# Side-chain edits in a minibinder against a DUF7041 domain-containing protein

The target was a DUF7041 domain-containing protein from Plakobranchidae, possibly represented here by a single domain.

Target sequence: MALQPGSHINAVFIKLHEFWTTSPEVWFARVKAQFGTKNITQDQTRYDYVISALGVRTAEEVEDVLVNPPYTDRYATLKNALIKAFGKSQAQRDSELLNLNGFGKQETHCSIPQN

Starting binder sequence: NLIEAFVEFLKGNITIDELLEKADKIFAEALKSDELEEKLEQEINIIATFLVLASKRGGFKEILPKFKKMLEKYVPKDSPNYKKFKEKFDKLAQ

Predicted structure:
Amino acid sequence: MALQPGSHINAVFIKLHEFWTTSPEVWFARVKAQFGTKNITQDQTRYDYVISALGVRTAEEVEDVLVNPPYTDRYATLKNALIKAFGKSQAQRDSELLNLNGFGKQETHCSIPQN
Amino acid sequence: NLIEAFVEFLKGNITIDELLEKADKIFAEALKSDELEEKLEQEINIIATFLVLASKRGGFKEILPKFKKMLEKYVPKDSPNYKKFKEKFDKLAQ
């Protein structure tokens, strides 16, 4: 009875690809699709899956969430922390390119009011 | 679950022996699963993750060999997961 055995109860089981530190938003988009395909909706389950996919250095960057997780909304909290830690805004990405030209240093010295 | 047990241990709310007892129960239950190898891999990854966090807090040299011994109890030496956990734990020992 191949379809009736409890093995298809494990249809809620997935294996996530290791977290992408360089493209966290894309990684989470793929994870969301995987959760949808397997109908994984519970916060704790999503949270646990993400933790199982983190690398060692990634875990260190979000240690504060892992060591003291909130009582609710654990997945969203961890997701936001990972995006904050490894995500780059378009402005940050542009600023890193301009850093080769030294433009990033002017902010502290150019605080001259327009009197 | 194992993540909760690790959090309680890192907070100082439970001892290493209590953490290992909880982990032992989780692994004993996982042996009943039809997807044992995949679930073991995920639990091993969780252990490795939290052992890294524990390594920053001292006491790490005492907890690492205890977890290695516990995992050897449940993970067969011919399993791909045995090689994976040994590699992770050897790196943590350095």
């Amino acid at each position: 009875m191949a379809l009736q055995p409890g093995s298809h109860i494990n249809a809620v089981f997935i294996k996530l690809h290791e977290f992408w530190t360089t493209s966290p938003e894309v990684w989470f988009a793929r994870v969301k699709a995987q959760f949808g395909t397997k109908n994984i909706t519970q916060d704790q389950t999503r949270y646990d899956y993400v933790i199982s996919a983190l690398g060692v250095r990634t875990a260190e960057e979000v240690e504060d969430v892992l060591v003291n997780p909130p009582y609710t909304d654990r997945y969203a909290t961890l997701k936001n922390a990972l995006i904050k830690a490894f995500g780059k805004s378009q402005a940050q990405r542009d600023s890193e390119l301009l850093n080769l030209n030294g433009f990033g240093k002017q902010e502290t010295h150019c605080s001259i009011p327009q009197n | 679950n194992l993540i909760e047990a690790f959090v309680e241990f890192l907070k100082g709310n439970i001892t290493i022996d209590e953490l290992l007892e909880k982990a032992d129960k989780i692994f004993a239950e996982a042996l009943k699963s039809d997807e044992l190898e995949e679930k073991l891999e995920q639990e091993i990854n969780i252990i490795a993750t939290f052992l890294v966090l524990a390594s920053k807090r001292g006491g790490f040299k005492e907890i690492l060999p205890k977890f290695k011994k516990m995992l050897e109890k449940y993970v067969p030496k011919d399993s791909p997961n045995y090689k994976k956990f040994k590699e992770k734990f050897d790196k943590l020992a350095q």

All structures and changes in binding described here were computed, and none was measured.

## Glu41 to Phe and Lys56 to Arg

Relative to the starting design, which was the initial baseline, predicted binding deteriorated with Glu41 to Phe and Lys56 to Arg. Both sites lay in the binder's third helix. Glu41 had formed a salt bridge with target Lys15, whereas the uncharged Phe found no stable partner. Lys56 had bridged to target Glu60 and Glu63, but Arg, despite its like charge, only grazed Glu60. Binder Asn45 also lost its hydrogen bond to the backbone of target Ser52. The lost charge pairs probably mattered, although the cost could not be divided between the edits, and neither was kept.

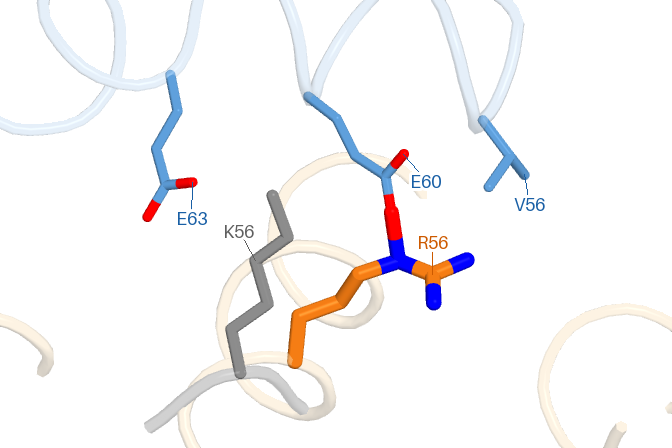
Binder Lys56 to Arg near target Val56, Glu60 and Glu63, with the old side chain in gray, the new one in orange and target residues in blue. Each close-up shows one of several predicted models, with close polar atoms joined by dashes; only those that persist from model to model count as bonds in the text.

## Glu4 to Asn

The Glu4 to Asn variant was built from the baseline and was predicted to bind about as strongly. In the binder's first helix, a salt bridge to target Arg74 gave way to a hydrogen bond with the same residue. A neutral polar partner apparently served Arg74 about as well as a charged one. The baseline retained Glu4.

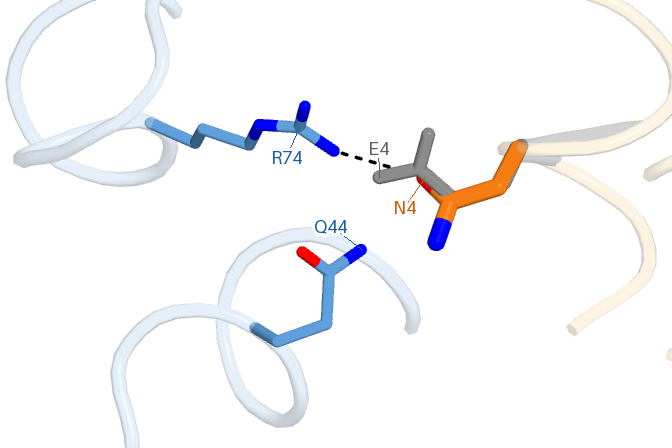
Binder Glu4 to Asn beside target Gln44 and Arg74.

## Glu4 to Asn and Lys39 to Ala

With Glu4 to Asn and Lys39 to Ala in place, the binder roughly matched the baseline in predicted binding. Asn4 again hydrogen-bonded to target Arg74. Lys39, in the third helix, had rested against target Phe13, which the short Ala scarcely reached. Since Asn4 alone had changed little, this ring contact appeared dispensable. Neither edit was adopted.

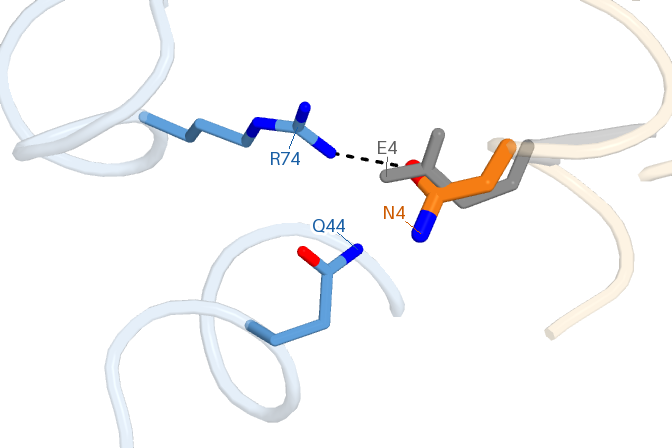
The Glu4 to Asn edit of this variant, with target Gln44 and Arg74.

## Asp34 to Pro

Changing Asp34 to Pro produced essentially no change in predicted binding. Neither residue at this binder loop position made lasting contact with the target. Proline restricts the backbone, but the loop seemed to accommodate it without benefit, and Asp34 stayed.

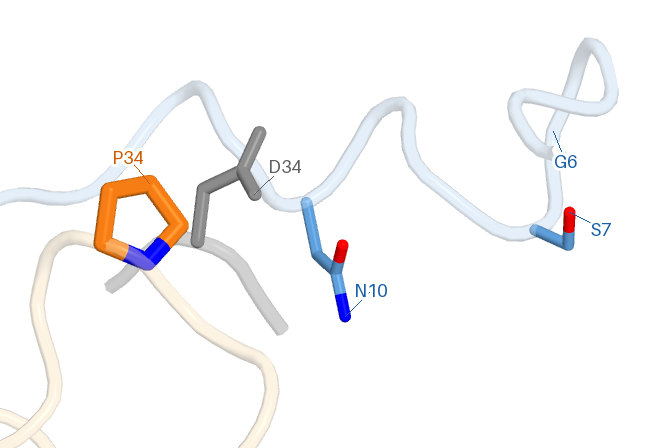
Binder Asp34 to Pro, shown with target Gly6, Ser7 and Asn10.

## Lys39 to Leu and Asn45 to Phe

The variant combining Lys39 to Leu and Asn45 to Phe was predicted to bind far worse and was dropped. It could not be placed reliably on the target, so its contacts were unknown. In the baseline, Lys39 had touched target Phe13, while Asn45, in the same helix, had fitted against target Ser52 and hydrogen-bonded to its backbone. A Phe side chain cannot make that bond and needs more room. The earlier tolerance of Ala39 made position 45 the likelier cause, though neither edit was tested alone.

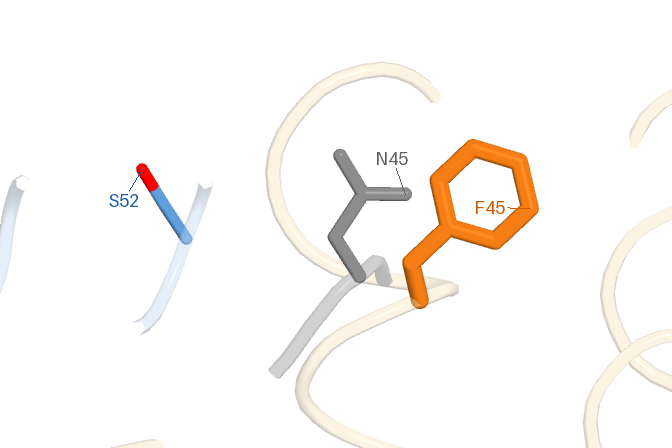
Binder Asn45 to Phe next to target Ser52.

## Leu53 to Lys

Relative to the baseline, predicted binding fell sharply with Leu53 to Lys, and the edit was rejected. Leu53, in the third helix, had lain against target Glu63 and Leu66. The variant yielded no trustworthy binding arrangement. Although Lys might seem a natural partner for Glu63, the result suggested that this site needed a nonpolar side chain, perhaps because a charge is costly to bury beside Leu66.

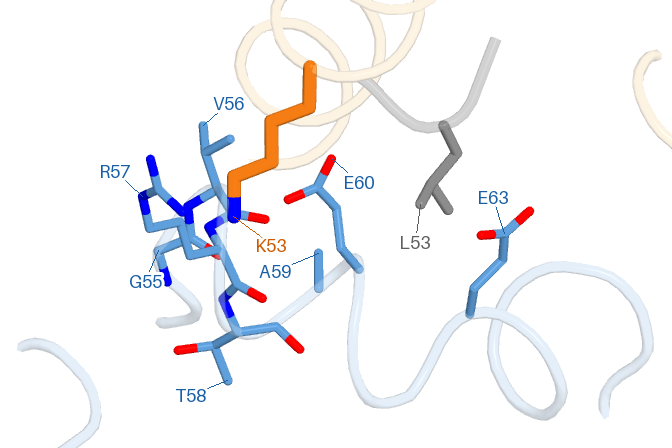
Binder Leu53 to Lys, with the variant superimposed on the earlier design's pose, near target Val56, Ala59, Glu60 and Glu63.

## Ile3 to Arg and Asp34 to Glu

The variant with Ile3 to Arg and Asp34 to Glu was a weaker predicted binder than the baseline and was not retained. Ile3, in the first helix, had contacted target Asp48 and Ile51. Arg reached Tyr47 and Ile51 and formed a salt bridge with Asp48, but it also brought positive charge close to target Arg74. Binder Val7 meanwhile lost contact with target Pro69. Glu34, like Asp34, stayed clear of the target. Repulsion and added bulk at position 3 may have outweighed the new bridge, although that edit was not isolated.

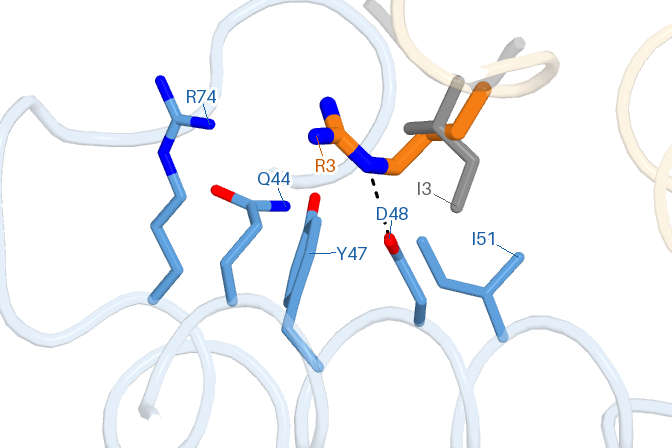
Binder Ile3 to Arg among target Gln44, Tyr47, Asp48, Ile51 and Arg74.

## Glu35 to Arg

With Glu35 to Arg in place, predicted binding stayed level with the baseline. This binder loop residue had leaned on target Phe13, whereas Arg only brushed the ring, and binder Lys39 lost its contact there too. Both contacts therefore seemed peripheral. Glu35 remained.

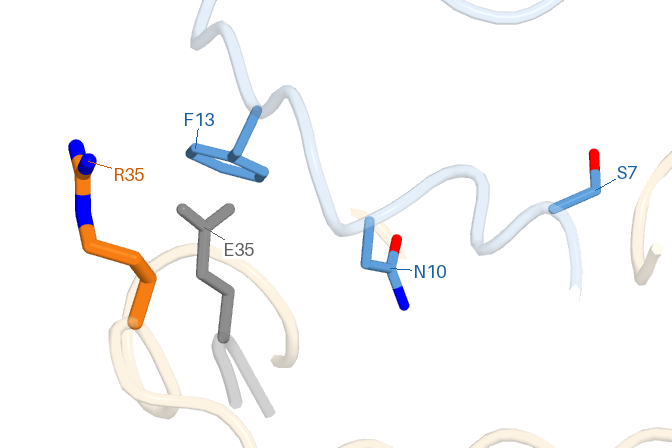
Binder Glu35 to Arg near target Ser7, Asn10 and Phe13.

## Lys11 to Val

Changing Lys11 to Val led to a predicted loss of binding, so Lys11 was kept. From the first helix, Lys had made only glancing contact with target Val67 and Asn68. Val grazed Val67 alone, while binder Gln42 gained a hydrogen bond to target Ser52. These small shifts did not explain the loss. Valine's shorter reach or weaker preference for helices may have contributed.

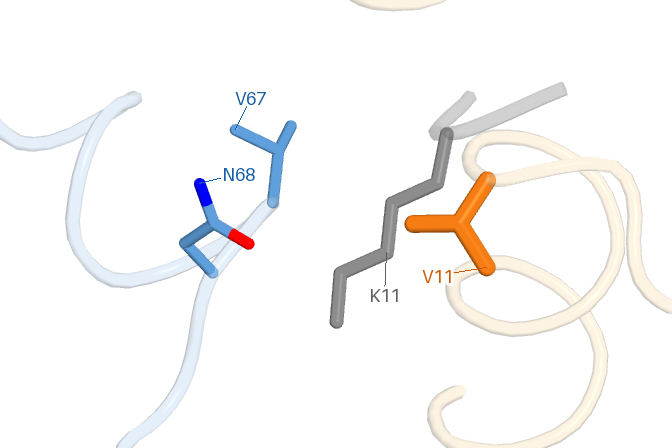
Binder Lys11 to Val beside target Val67 and Asn68.

## Glu35 to Tyr and Glu41 to Lys

The variant carrying Glu35 to Tyr and Glu41 to Lys bound worse in the prediction and was set aside. Tyr35 preserved the contact with target Phe13. At position 41, however, the salt bridge to target Lys15 was replaced by two neighbouring positive charges. That reversal was the more plausible cause and agreed with the Phe41 variant, though an effect of Tyr35 could not be excluded.

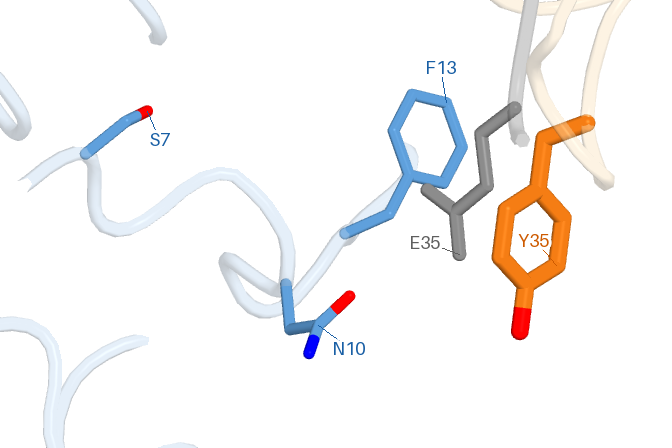
Binder Glu35 to Tyr with target Ser7, Asn10 and Phe13.

## Leu10 to Met

Relative to the baseline, predicted binding persisted almost unchanged with Leu10 to Met. Both side chains extended from the first helix to target Val67. Being nonpolar and similar in size, they appeared interchangeable, and Leu10 was left in place.

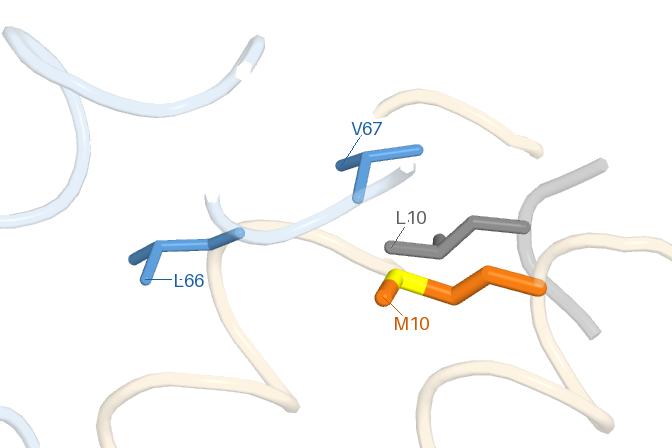
Binder Leu10 to Met near target Leu66 and Val67.

## Glu8 to Asp and Thr49 to Val

Built from the baseline, the variant with Glu8 to Asp and Thr49 to Val was the stronger predicted binder. Position 8, in the first helix, had no persistent target contact before or after. Thr49, in the third helix, had sat loosely among target Ile51, Leu54, Ala59 and Leu66, whereas Val settled against Ala59. Val resembles Thr in shape but has a methyl group in place of the hydroxyl, which probably suited these nonpolar surroundings. The edits were not separated, and both were carried forward as the new baseline.

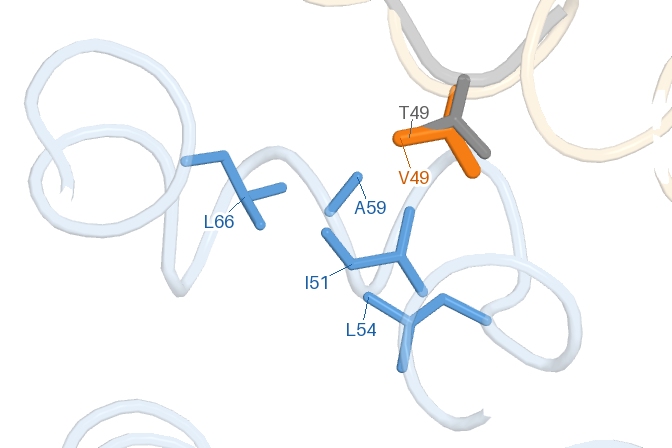
Binder Thr49 to Val among target Ile51, Leu54, Ala59 and Leu66.

## Ile3 to Trp and Glu41 to Trp

With Ile3 to Trp and Glu41 to Trp in place, the binder fell far below the new baseline in predicted binding. Trp3 gave up the contact with target Asp48, spread across Tyr47, Ile51 and Leu66, and hydrogen-bonded to the Leu66 backbone. Binder Asn1 and Ile46 gained contacts with target Gln44 and Ile51, respectively.

Trp41, however, had no lasting partner in place of target Lys15. Binder Asn45 lost its bond to the target Ser52 backbone, and binder Lys56 lost its salt bridge to target Glu60. The added packing apparently could not offset these polar losses. Either edit could have contributed, and both were discarded.

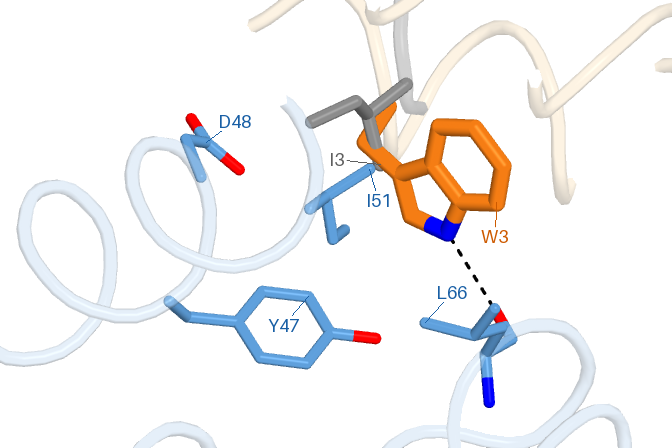
Binder Ile3 to Trp with target Tyr47, Asp48, Ile51 and Leu66.

## Glu4 to Asp

Shortening Glu4 to Asp brought no appreciable change in predicted binding. The salt bridge to target Arg74 survived. Together with the Asn variants, this suggested that the site tolerated differences in both length and charge among these polar residues. The baseline kept Glu4.

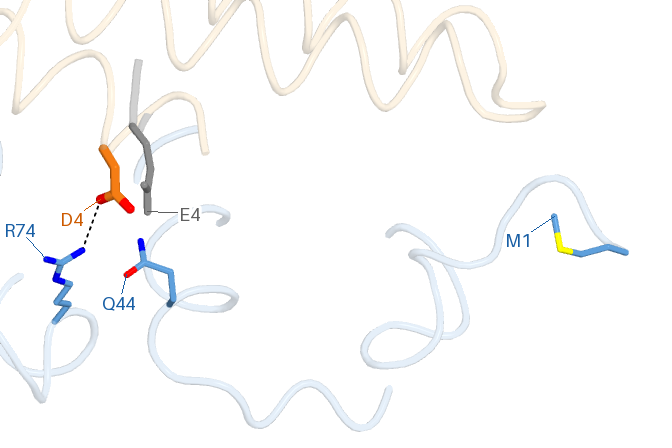
Binder Glu4 to Asp near target Met1, Gln44 and Arg74.

## Leu10 to Met

The Leu10 to Met variant, now made alongside Asp8 and Val49, showed neither gain nor loss in predicted binding. Met again took over the contact of Leu with target Val67, consistent with a site that accepted either nonpolar residue. The edit was not adopted.

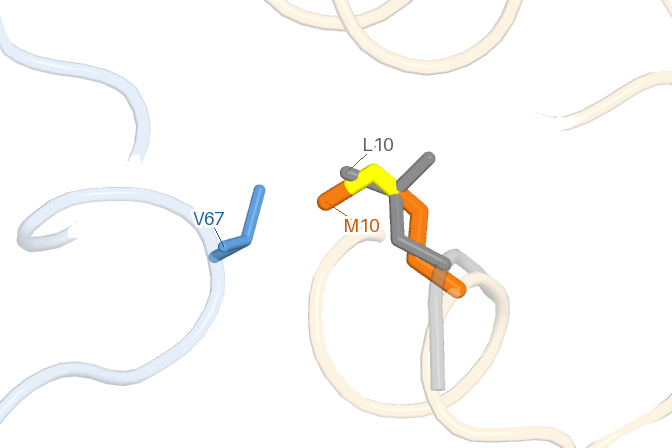
Binder Leu10 to Met beside target Val67.

## Ile3 to Ser

Relative to the baseline, predicted binding improved with Ile3 to Ser, and the edit was carried forward. Ile had rested against target Asp48 and Ile51, whereas Ser hydrogen-bonded to Gln44 and Asp48. Binder Asn1 gained contact with target Gln44, and binder Ile46 and Val49 with target Ile51, while binder Lys39 left target Phe13. A small hydroxyl-bearing residue probably satisfied this polar patch and left room for the third helix to meet Ile51. That reading also fitted the poorer variants containing bulky Arg3 or Trp3.

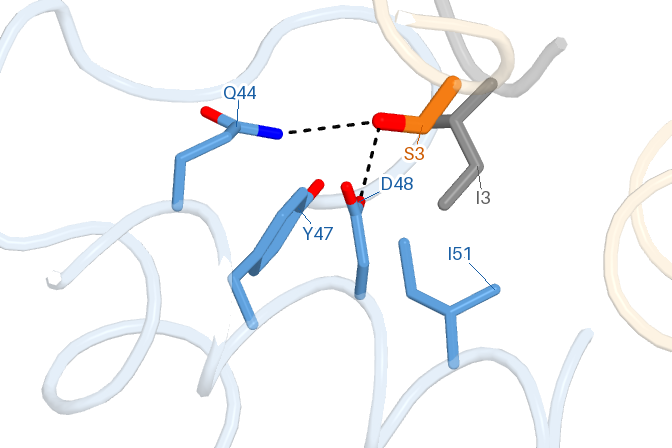
Binder Ile3 to Ser among target Gln44, Tyr47, Asp48 and Ile51.

## The resulting design

The best design combined Ile3 to Ser, Glu8 to Asp and Thr49 to Val. It was predicted to bind far better than the starting design, and its interface was modelled with confidence.

Final binder sequence: NLSEAFVDFLKGNITIDELLEKADKIFAEALKSDELEEKLEQEINIIAVFLVLASKRGGFKEILPKFKKMLEKYVPKDSPNYKKFKEKFDKLAQ

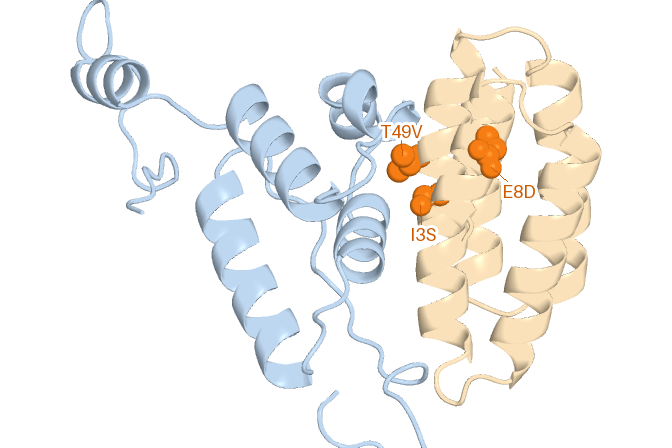
The whole final complex, with the target in pale blue, the binder in pale orange and side chains that differ from the start as orange spheres.

## What the target wanted from a binder

The predictions favored a nonpolar centre on the binder's third helix. Ile46, Val49, Phe50 and Leu53 together covered target Ile51, Ala59 and Leu66, with binder Val52 against target Val56. Of these, only Leu53 was edited alone, and it did not tolerate Lys.

Around that centre, the favored design had matched polar partners: binder Glu41 for target Lys15, binder Asn45 for the target Ser52 backbone, and binder Lys56 and Arg57 for target Glu63. Every variant that replaced Glu41, Asn45 or Lys56 had weaker predicted binding, although each also carried another edit. Binder Glu38 and Gln42, neither of them edited, contacted target Phe13.

On the first helix, the predictions favored a small hydrogen-bonding residue at position 3, facing target Gln44 and Asp48. They also preferred Lys to Val at position 11, where Lys hydrogen-bonded to target Asn68 in the final model. Position 4 accepted Glu, Asp or Asn opposite target Arg74, position 10 accepted Leu or Met, and positions 34, 35 and 39 each tolerated a substitution without gain.

The results argued against a charge at position 53 and, less directly, against bulky residues at positions 3 and 45, loss of the acid at position 41, and positive charge near target Lys15 or Arg74.